Side-chain choices for an antibody against a STAS/SEC14 domain

An acidic protein surface poses a problem of compensation: a binder that covers its carboxylates displaces water and must offer suitable contacts in return, while also fitting the nonpolar groups nearby. Here an antibody Fv meets such a site, formed from loops and strands of a STAS/SEC14 domain-containing protein from Pseudomonadota. Every structure and binding effect described is a computational prediction, not a measurement.

The target sequence is MTIELKPVKIDTGSPDEEGRLAFAGDRLVAVLVLLSDEHAEAGKWFLEAGFGKLNVRPEPVFRDLAEASRWIEAQLKRALF

The starting Fv is VH: QVQLVQSGAEVKKPGASVKVSCKGSGYNFAIEVMHWVRQAPGQRLEWIGEIYPGRGIIKYNQKFKGRVTLTVDISASTAYMELSSLRSEDTAVYYCARLVRDWDTKNSYLIWGQGTLVTVSS VL: DVVMTQSPLSLPVTPGEPASISCRSSQSLVSSKGKTKLNWYLQKPGQSPQLLIYGVSNRFSGVPDRFSGSGSGTDFTLKISRVEAEDVGVYYCMQHRQAPTTFGQGTKVEIK

Here is the predicted structure of the unmutated complex.
């Protein structure tokens, strides 16, 4: 399946406001936020929210959106029963 | 007003662990990165690591690899730094410091706690 | 790691005279957002570090205007136009451009 990422601004209450809504078809499956230059992990993407199979702890940090998309696709293909 | 208040001085033996607390008040604890820095006698300031409390994102200085653990208790607005397998060279003042953003200039800076002296001696 | 080098390490000054402290980084401190991640702290005897200057040249609230910062890229300067007795202590430059966050060796300013 193909993950579509739609740009969004997220009111996190912090400088980490640039985000992406991740869709699998018409289903919102995750929200990603760009870590601001206030972090040692600046420029990486954080799983701000994961729904269903993506609701994992600890929430991952991704080097880039390509890595995030591949991870999301892999998680959605797994059987978790 | 905004404050960072650290736990009191500690005396430890080599091989023990220490856990220093840092209570933040007067600001949104969950959304500001907390740094830990130490200063041994006569030495420069040395960064231990940082934690983003609300997200649990942690980065450690590799010098402390496997010996340091940063945690938070959000409900208590308190950050913790635990250092294990203590050696005499770990004798230092340990600081917490919060990273504050100035939204006008979009620059950030540290505001420091009072420090906690940890003495490691046999 | 980004190495921060301060000069001088000891700076005895006569009250009322100017003082200047140099800080150099081994790498550029400019972020992808165009911000220069260089701050100056003063540690007075027996105290924790306190902020003086952030983002190279921005004076923190309550810091006297006799303190100023300048520089770019890898070379930075803190100036005190007229040193006062309360200015004694150790001055540190700090970079937070990349982990690990690193500090200069410190410059001890004292009255001669």
């Amino acid at each position: 399946m193909t993950i579509e990422l739609k740009p969004v601004k997220i009111d996190t209450g912090s400088p980490d406001e640039e985000g992406r809504l991740a869709f699998a078809g018409d289903r919102l499956v995750a929200v990603l936020v760009l870590l601001s230059d206030e972090h040692a992990e600046a420029g990486k993407w954080f799983l701000e929210a994961g729904f269903g199979k993506l609701n994992v702890r600890p929430e991952p940090v991704f080097r880039d959106l390509a890595e995030a998309s591949r991870w999301i696709e892999a998680q959605l293909k797994r059987a978790l029963f | 007003q905004v404050q960072l208040v650290q736990s009191g001085a500690e005396v430890k033996k080599p091989g023990a662990s220490v856990k220093v607390s840092c209570k933040g008040s007067g600001y949104n604890f969950a959304i500001e990165v907390m740094h830990w820095v130490r200063q041994a006698p006569g030495q420069r300031l040395e960064w231990i690591g940082e934690i983003y409390p609300g997200r649990g994102i942690i980065k450690y200085n590799q010098k402390f690899k496997g010996r340091v653990t940063l945690t938070v208790d959000i409900s208590a607005s308190t950050a913790y730094m635990e250092l294990s397998s203590l050696r005499s060279e770990d004798t230092a003042v340990y600081y917490c410091a919060r990273l504050v953003r100035d939204w006008d200039t979009k620059n950030s800076y540290l505001i420091w706690g009072q420090g906690t002296l940890v003495t490691v001696s046999s | 790691d980004v190495v921060m080098t301060q000069s001088p390490l000891s700076l005895p000054v006569t009250p009322g005279e100017p003082a200047s402290i140099s800080c150099r980084s081994s790498q550029s401190l400019v972020s992808s957002k165009g911000k220069t991640k260089l701050n100056w702290y003063l540690q007075k005897p027996g105290q924790s570090p306190q902020l003086l200057i952030y983002g190279v040249s921005n004076r923190f609230s309550g810091v006297p205007d006799r303190f100023s910062g300048s520089g770019s890229g890898t070379d930075f300067t803190l100036k005190i136009s007229r040193v006062e007795a309360e200015d004694v202590g150790v001055y540190y430059c700090m970079q937070h451009r990349q982990a690990p966050t690193t500090f200069g060796q410190g410059t001890k300013v004292e009255i001669k």

Numbering runs sequentially along each chain, and binder residues are marked VH or VL. Each variant is made from, and compared with, the working design, the best so far.

The first replacement is VH Y52Q, in CDR-H2, and predicted binding improves. Tyrosine hydrogen-bonds to target S14 and D16 and lies against H39. Glutamine keeps only the H39 contact, and VH I57 parts from target V61, so the contacts do not explain the gain. The replacement is carried forward.

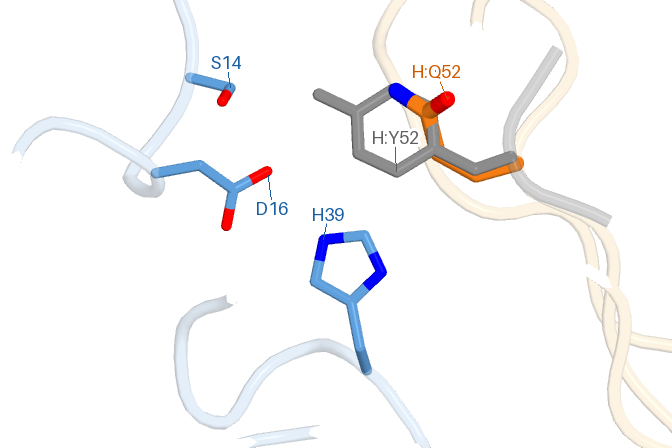
VH Y52Q is shown with the old side chain in gray, the new in orange, and target S14, D16 and H39 in blue. The close-ups each come from a single predicted structure, whose polar contacts are dashed; the discussion ignores those that don't recur across predictions.

Predicted binding strength for the VH V33I variant, in CDR-H1, is higher than for the working design. Valine scarcely reaches target E38 and H39, whereas isoleucine rests against both. Its extra carbon probably fills a small gap, and it is retained.

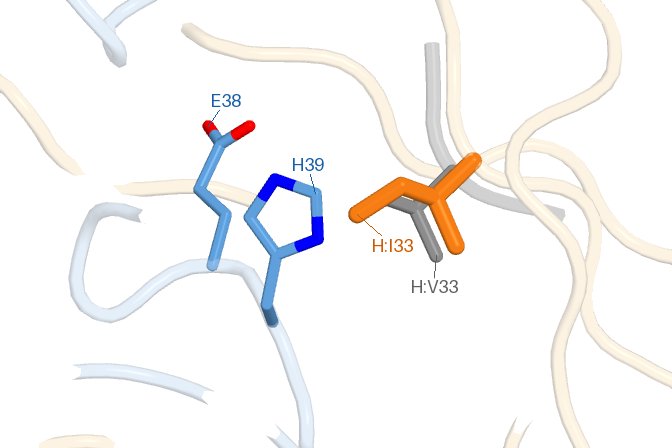
VH V33I is shown with target E38 and H39.

The prediction for VH L99R, in CDR-H3, is a loss of binding. Leucine lies against target E38, and arginine adds a salt bridge and a backbone hydrogen bond to that residue. These may not repay the cost of burying a larger, charged group. Leucine stays.

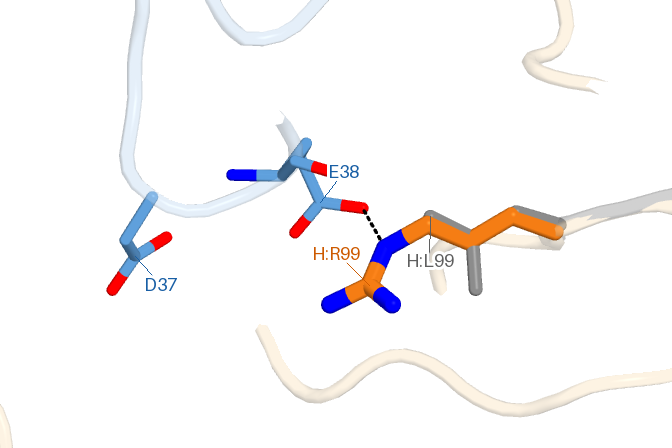
VH L99R is shown with target D37 and E38.

With VL A99W, in CDR-L3, the modelled association deteriorates. Both residues touch target A40, but with tryptophan VH Q52 leaves target H39 and VL S31 loses its hydrogen bond to target D37. The bulky ring seems to disturb the wider fit, and alanine is kept.

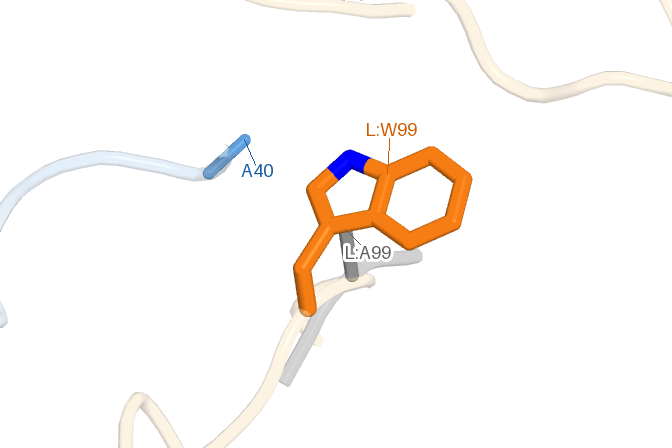
VL A99W is shown with target A40.

Introduced into CDR-L1, VL K37Y is a large setback for predicted binding. Tyrosine still contacts target D37, but a hydrogen bond replaces the salt bridge, and VH W103 separates from target S14. A positive charge appears important beside this acidic loop, and lysine remains.

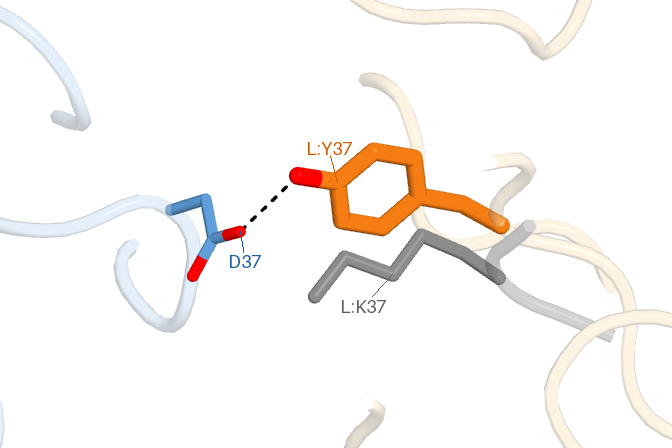
VL K37Y is shown with target D37.

The next replacement is VH R55S, in CDR-H2, and predicted binding worsens sharply. Arginine lies against target D16 and F46 and forms salt bridges with D16 and E48. Serine is presumably too short to do this work, although the variant cannot be placed reliably and its contacts are unknown. It is discarded.

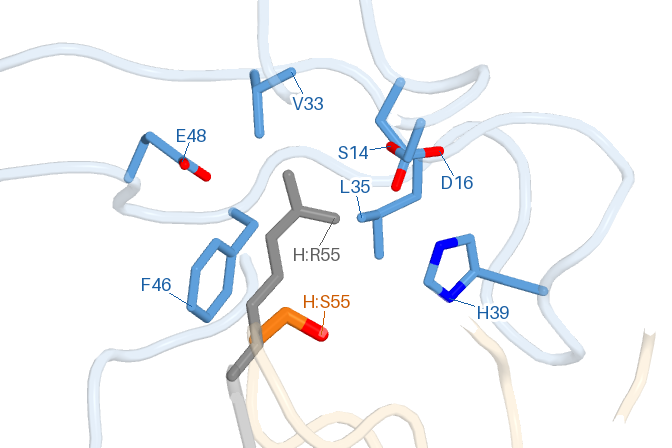
VH R55S is laid onto the earlier design's pose, with target residues including D16, F46 and E48.

Computed binding for the VL S31N variant, in CDR-L1, is about level with the working design. Either side chain hydrogen-bonds to target D37, while VH R101 trades its salt bridge from target E38 to D37. The exchange appears even, and serine stays.

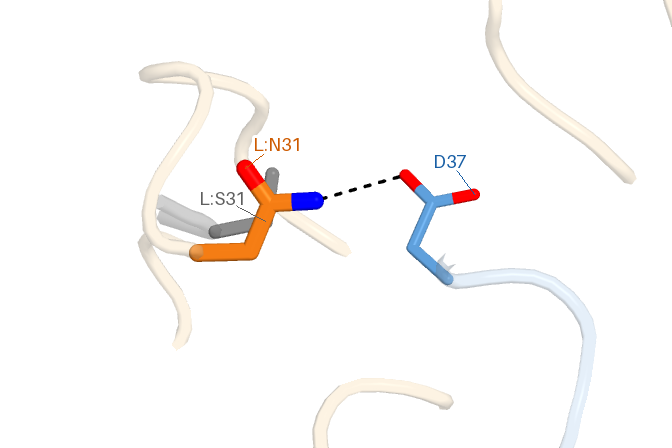
VL S31N is shown with target D37.

The prediction for VH K59Y, in CDR-H2, is a gain in binding. Lysine touches target A40 without forming a salt bridge, whereas tyrosine covers both A40 and E41. The broader contact plausibly outweighs the separation of VH Q52 from target H39. Tyrosine joins the working design.

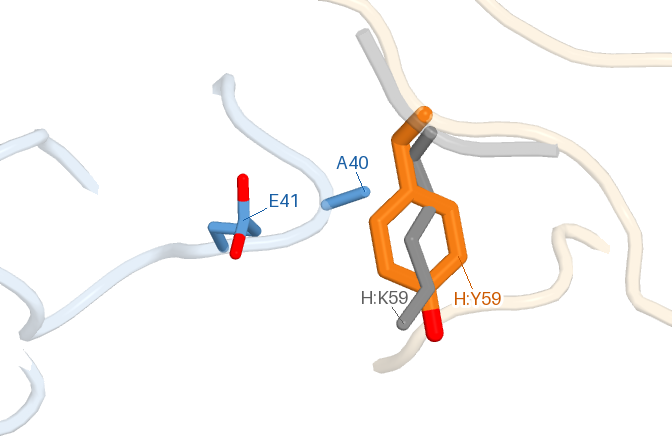
VH K59Y is shown with target A40 and E41.

With VL S31T, the modelled association seems to hold. In the current working design serine only grazes target D37, and threonine does the same. The added methyl group apparently contributes little and is not adopted.

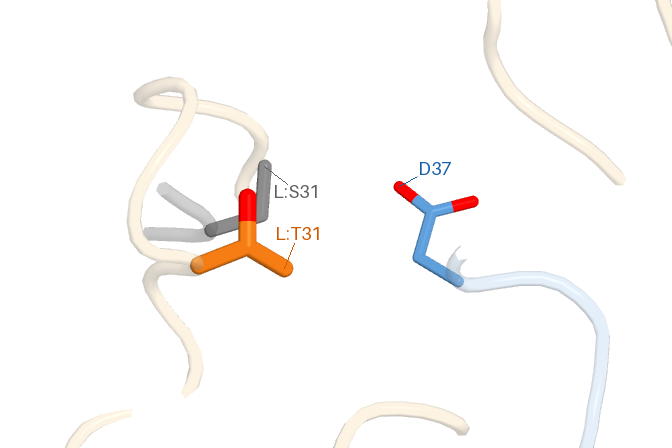
VL S31T is shown with target D37.

Introduced into CDR-H3, VH R101Y is a large improvement for predicted binding. Tyrosine preserves arginine's contacts with target P15 and E38 but gives up a salt bridge, by now with D37. Meanwhile VH W103 reaches target E17, and VL K37 moves its salt bridge from target D37 to E38. A flat ring may fit the proline better and help its neighbours settle. The replacement is kept.

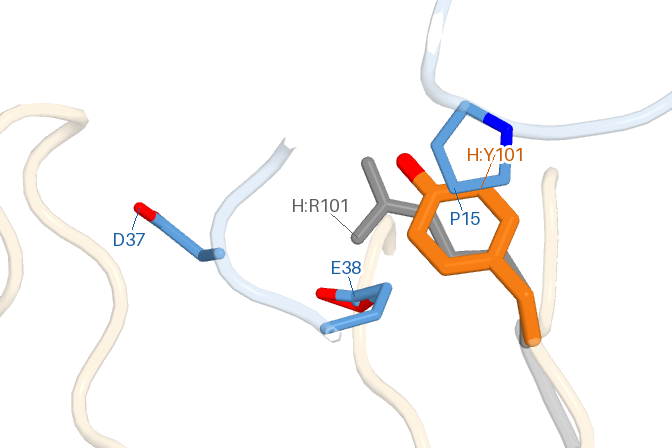
VH R101Y is shown with target P15, D37 and E38.

The following variant carries VH R55L, and predicted binding worsens greatly. Leucine still touches target D16 but loses F46 and both salt bridges, and renewed contact between VH Q52 and target H39 does not compensate. A shorter, wholly nonpolar side chain seems ill suited here, and arginine remains.

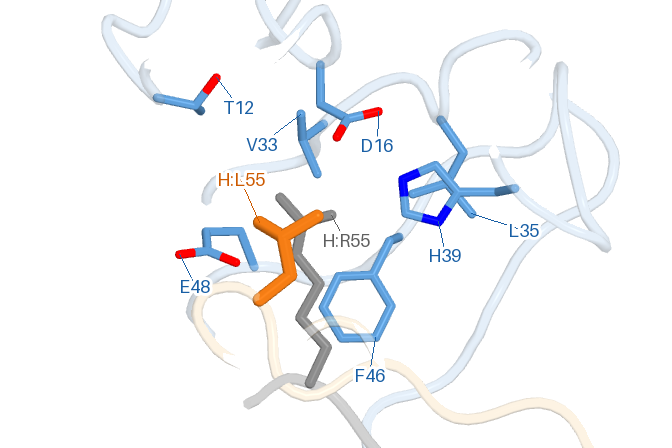
VH R55L is shown with target residues including D16, F46 and E48.

Expected binding strength for the VH R55Y variant is roughly equal to that of the working design. Tyrosine forfeits the salt bridges but hydrogen-bonds to target D16 and nestles against D16, L35, H39 and F46. VH Q52 and I57 also regain target H39 and V61, respectively. Charge thus appears dispensable here if the side chain reaches target F46 and gives D16 a polar partner. With no clear gain, arginine stays.

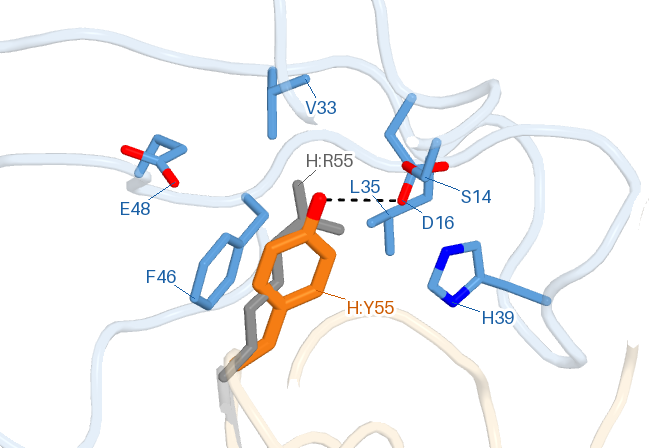
VH R55Y is shown with target residues including D16, L35, H39 and F46.

The prediction for VH Y101L is weaker binding. Leucine keeps the contact with target P15 but loses E38, and VH W103 no longer meets target E17. Hydrophobic character alone seems insufficient to span this part of the site, and the variant is dropped.

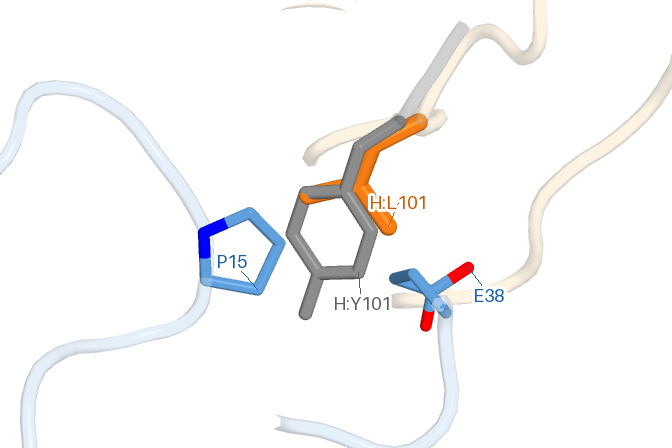
VH Y101L is shown with target P15 and E38.

With VH Y101F, the computed association is about unchanged. Phenylalanine covers target P15 and E38 as tyrosine does, and VL H96 gains a hydrogen bond to the backbone of target E38. The ring therefore appears to matter more than the hydroxyl. Tyrosine is retained.

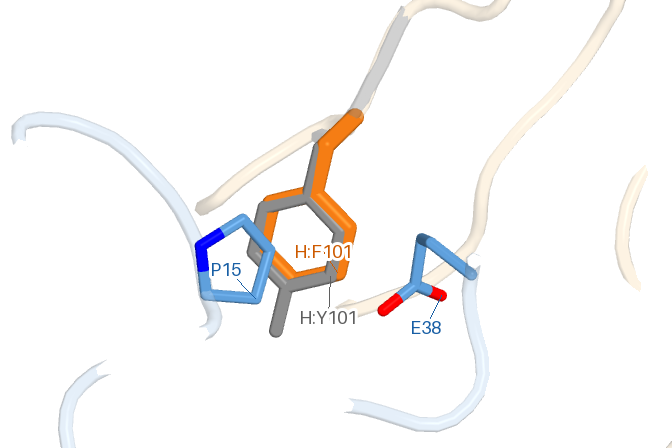
VH Y101F is shown with target P15 and E38.

Introduced into CDR-H1, VH I33R is a severe setback for predicted binding. Arginine keeps the contacts with target E38 and H39, adding hydrogen bonds to H39 and the E38 backbone, and VL K33 reaches target D37. However, VH E50, Y59 and L99 lose their packing against target A40, E41 and E38, respectively. The long, charged side chain probably crowds this loop, and isoleucine stays.

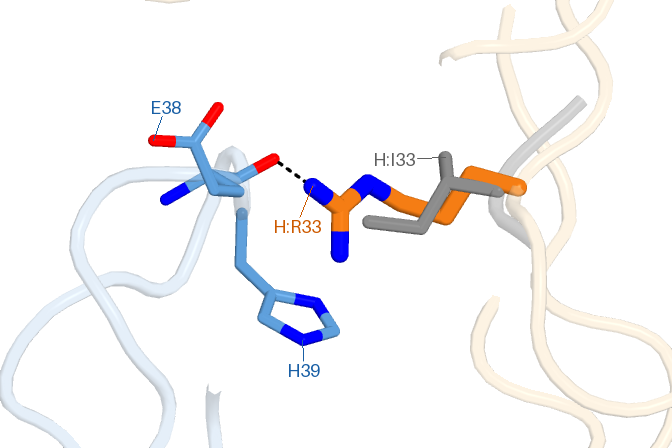
VH I33R is shown with target E38 and H39.

The best design overall combines VH V33I, Y52Q, K59Y and R101Y. It is predicted to bind far better than the start, with a confidently modelled interface.

Its sequence is VH: QVQLVQSGAEVKKPGASVKVSCKGSGYNFAIEIMHWVRQAPGQRLEWIGEIQPGRGIIYYNQKFKGRVTLTVDISASTAYMELSSLRSEDTAVYYCARLVYDWDTKNSYLIWGQGTLVTVSS VL: DVVMTQSPLSLPVTPGEPASISCRSSQSLVSSKGKTKLNWYLQKPGQSPQLLIYGVSNRFSGVPDRFSGSGSGTDFTLKISRVEAEDVGVYYCMQHRQAPTTFGQGTKVEIK

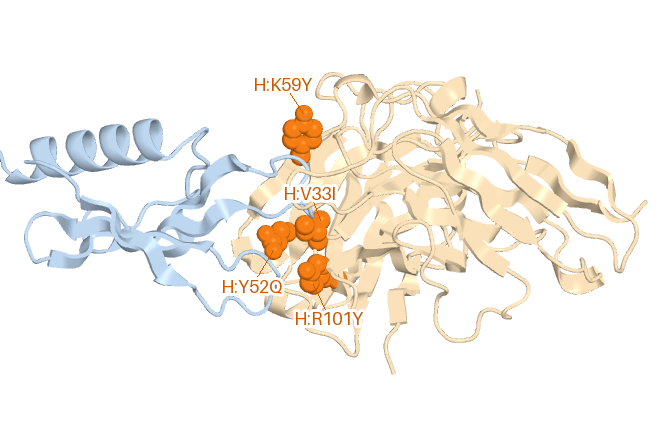
The final complex is shown with the target in pale blue, the binder in pale orange, and side chains that differ from the start as orange spheres.

For this target, the predictions favor an aromatic ring at VH 101 across target P15 and E38, tyrosine at VH 59 over target A40 and E41, and medium-sized aliphatic residues at VH 33 and 99 against target E38. They favor lysine at VL 37 beside target D37 and E38, and arginine or tyrosine at VH 55, able to reach target F46 while bonding to D16. Glutamine is preferred to tyrosine at VH 52 for unclear reasons, and VL 31 accepts serine, asparagine or threonine. The predictions disfavor serine or leucine at VH 55, tryptophan at VL 99, and arginine at VH 33 or 99. Acidic as the site is, it appears to reward positive charge only at particular positions, and close fit elsewhere.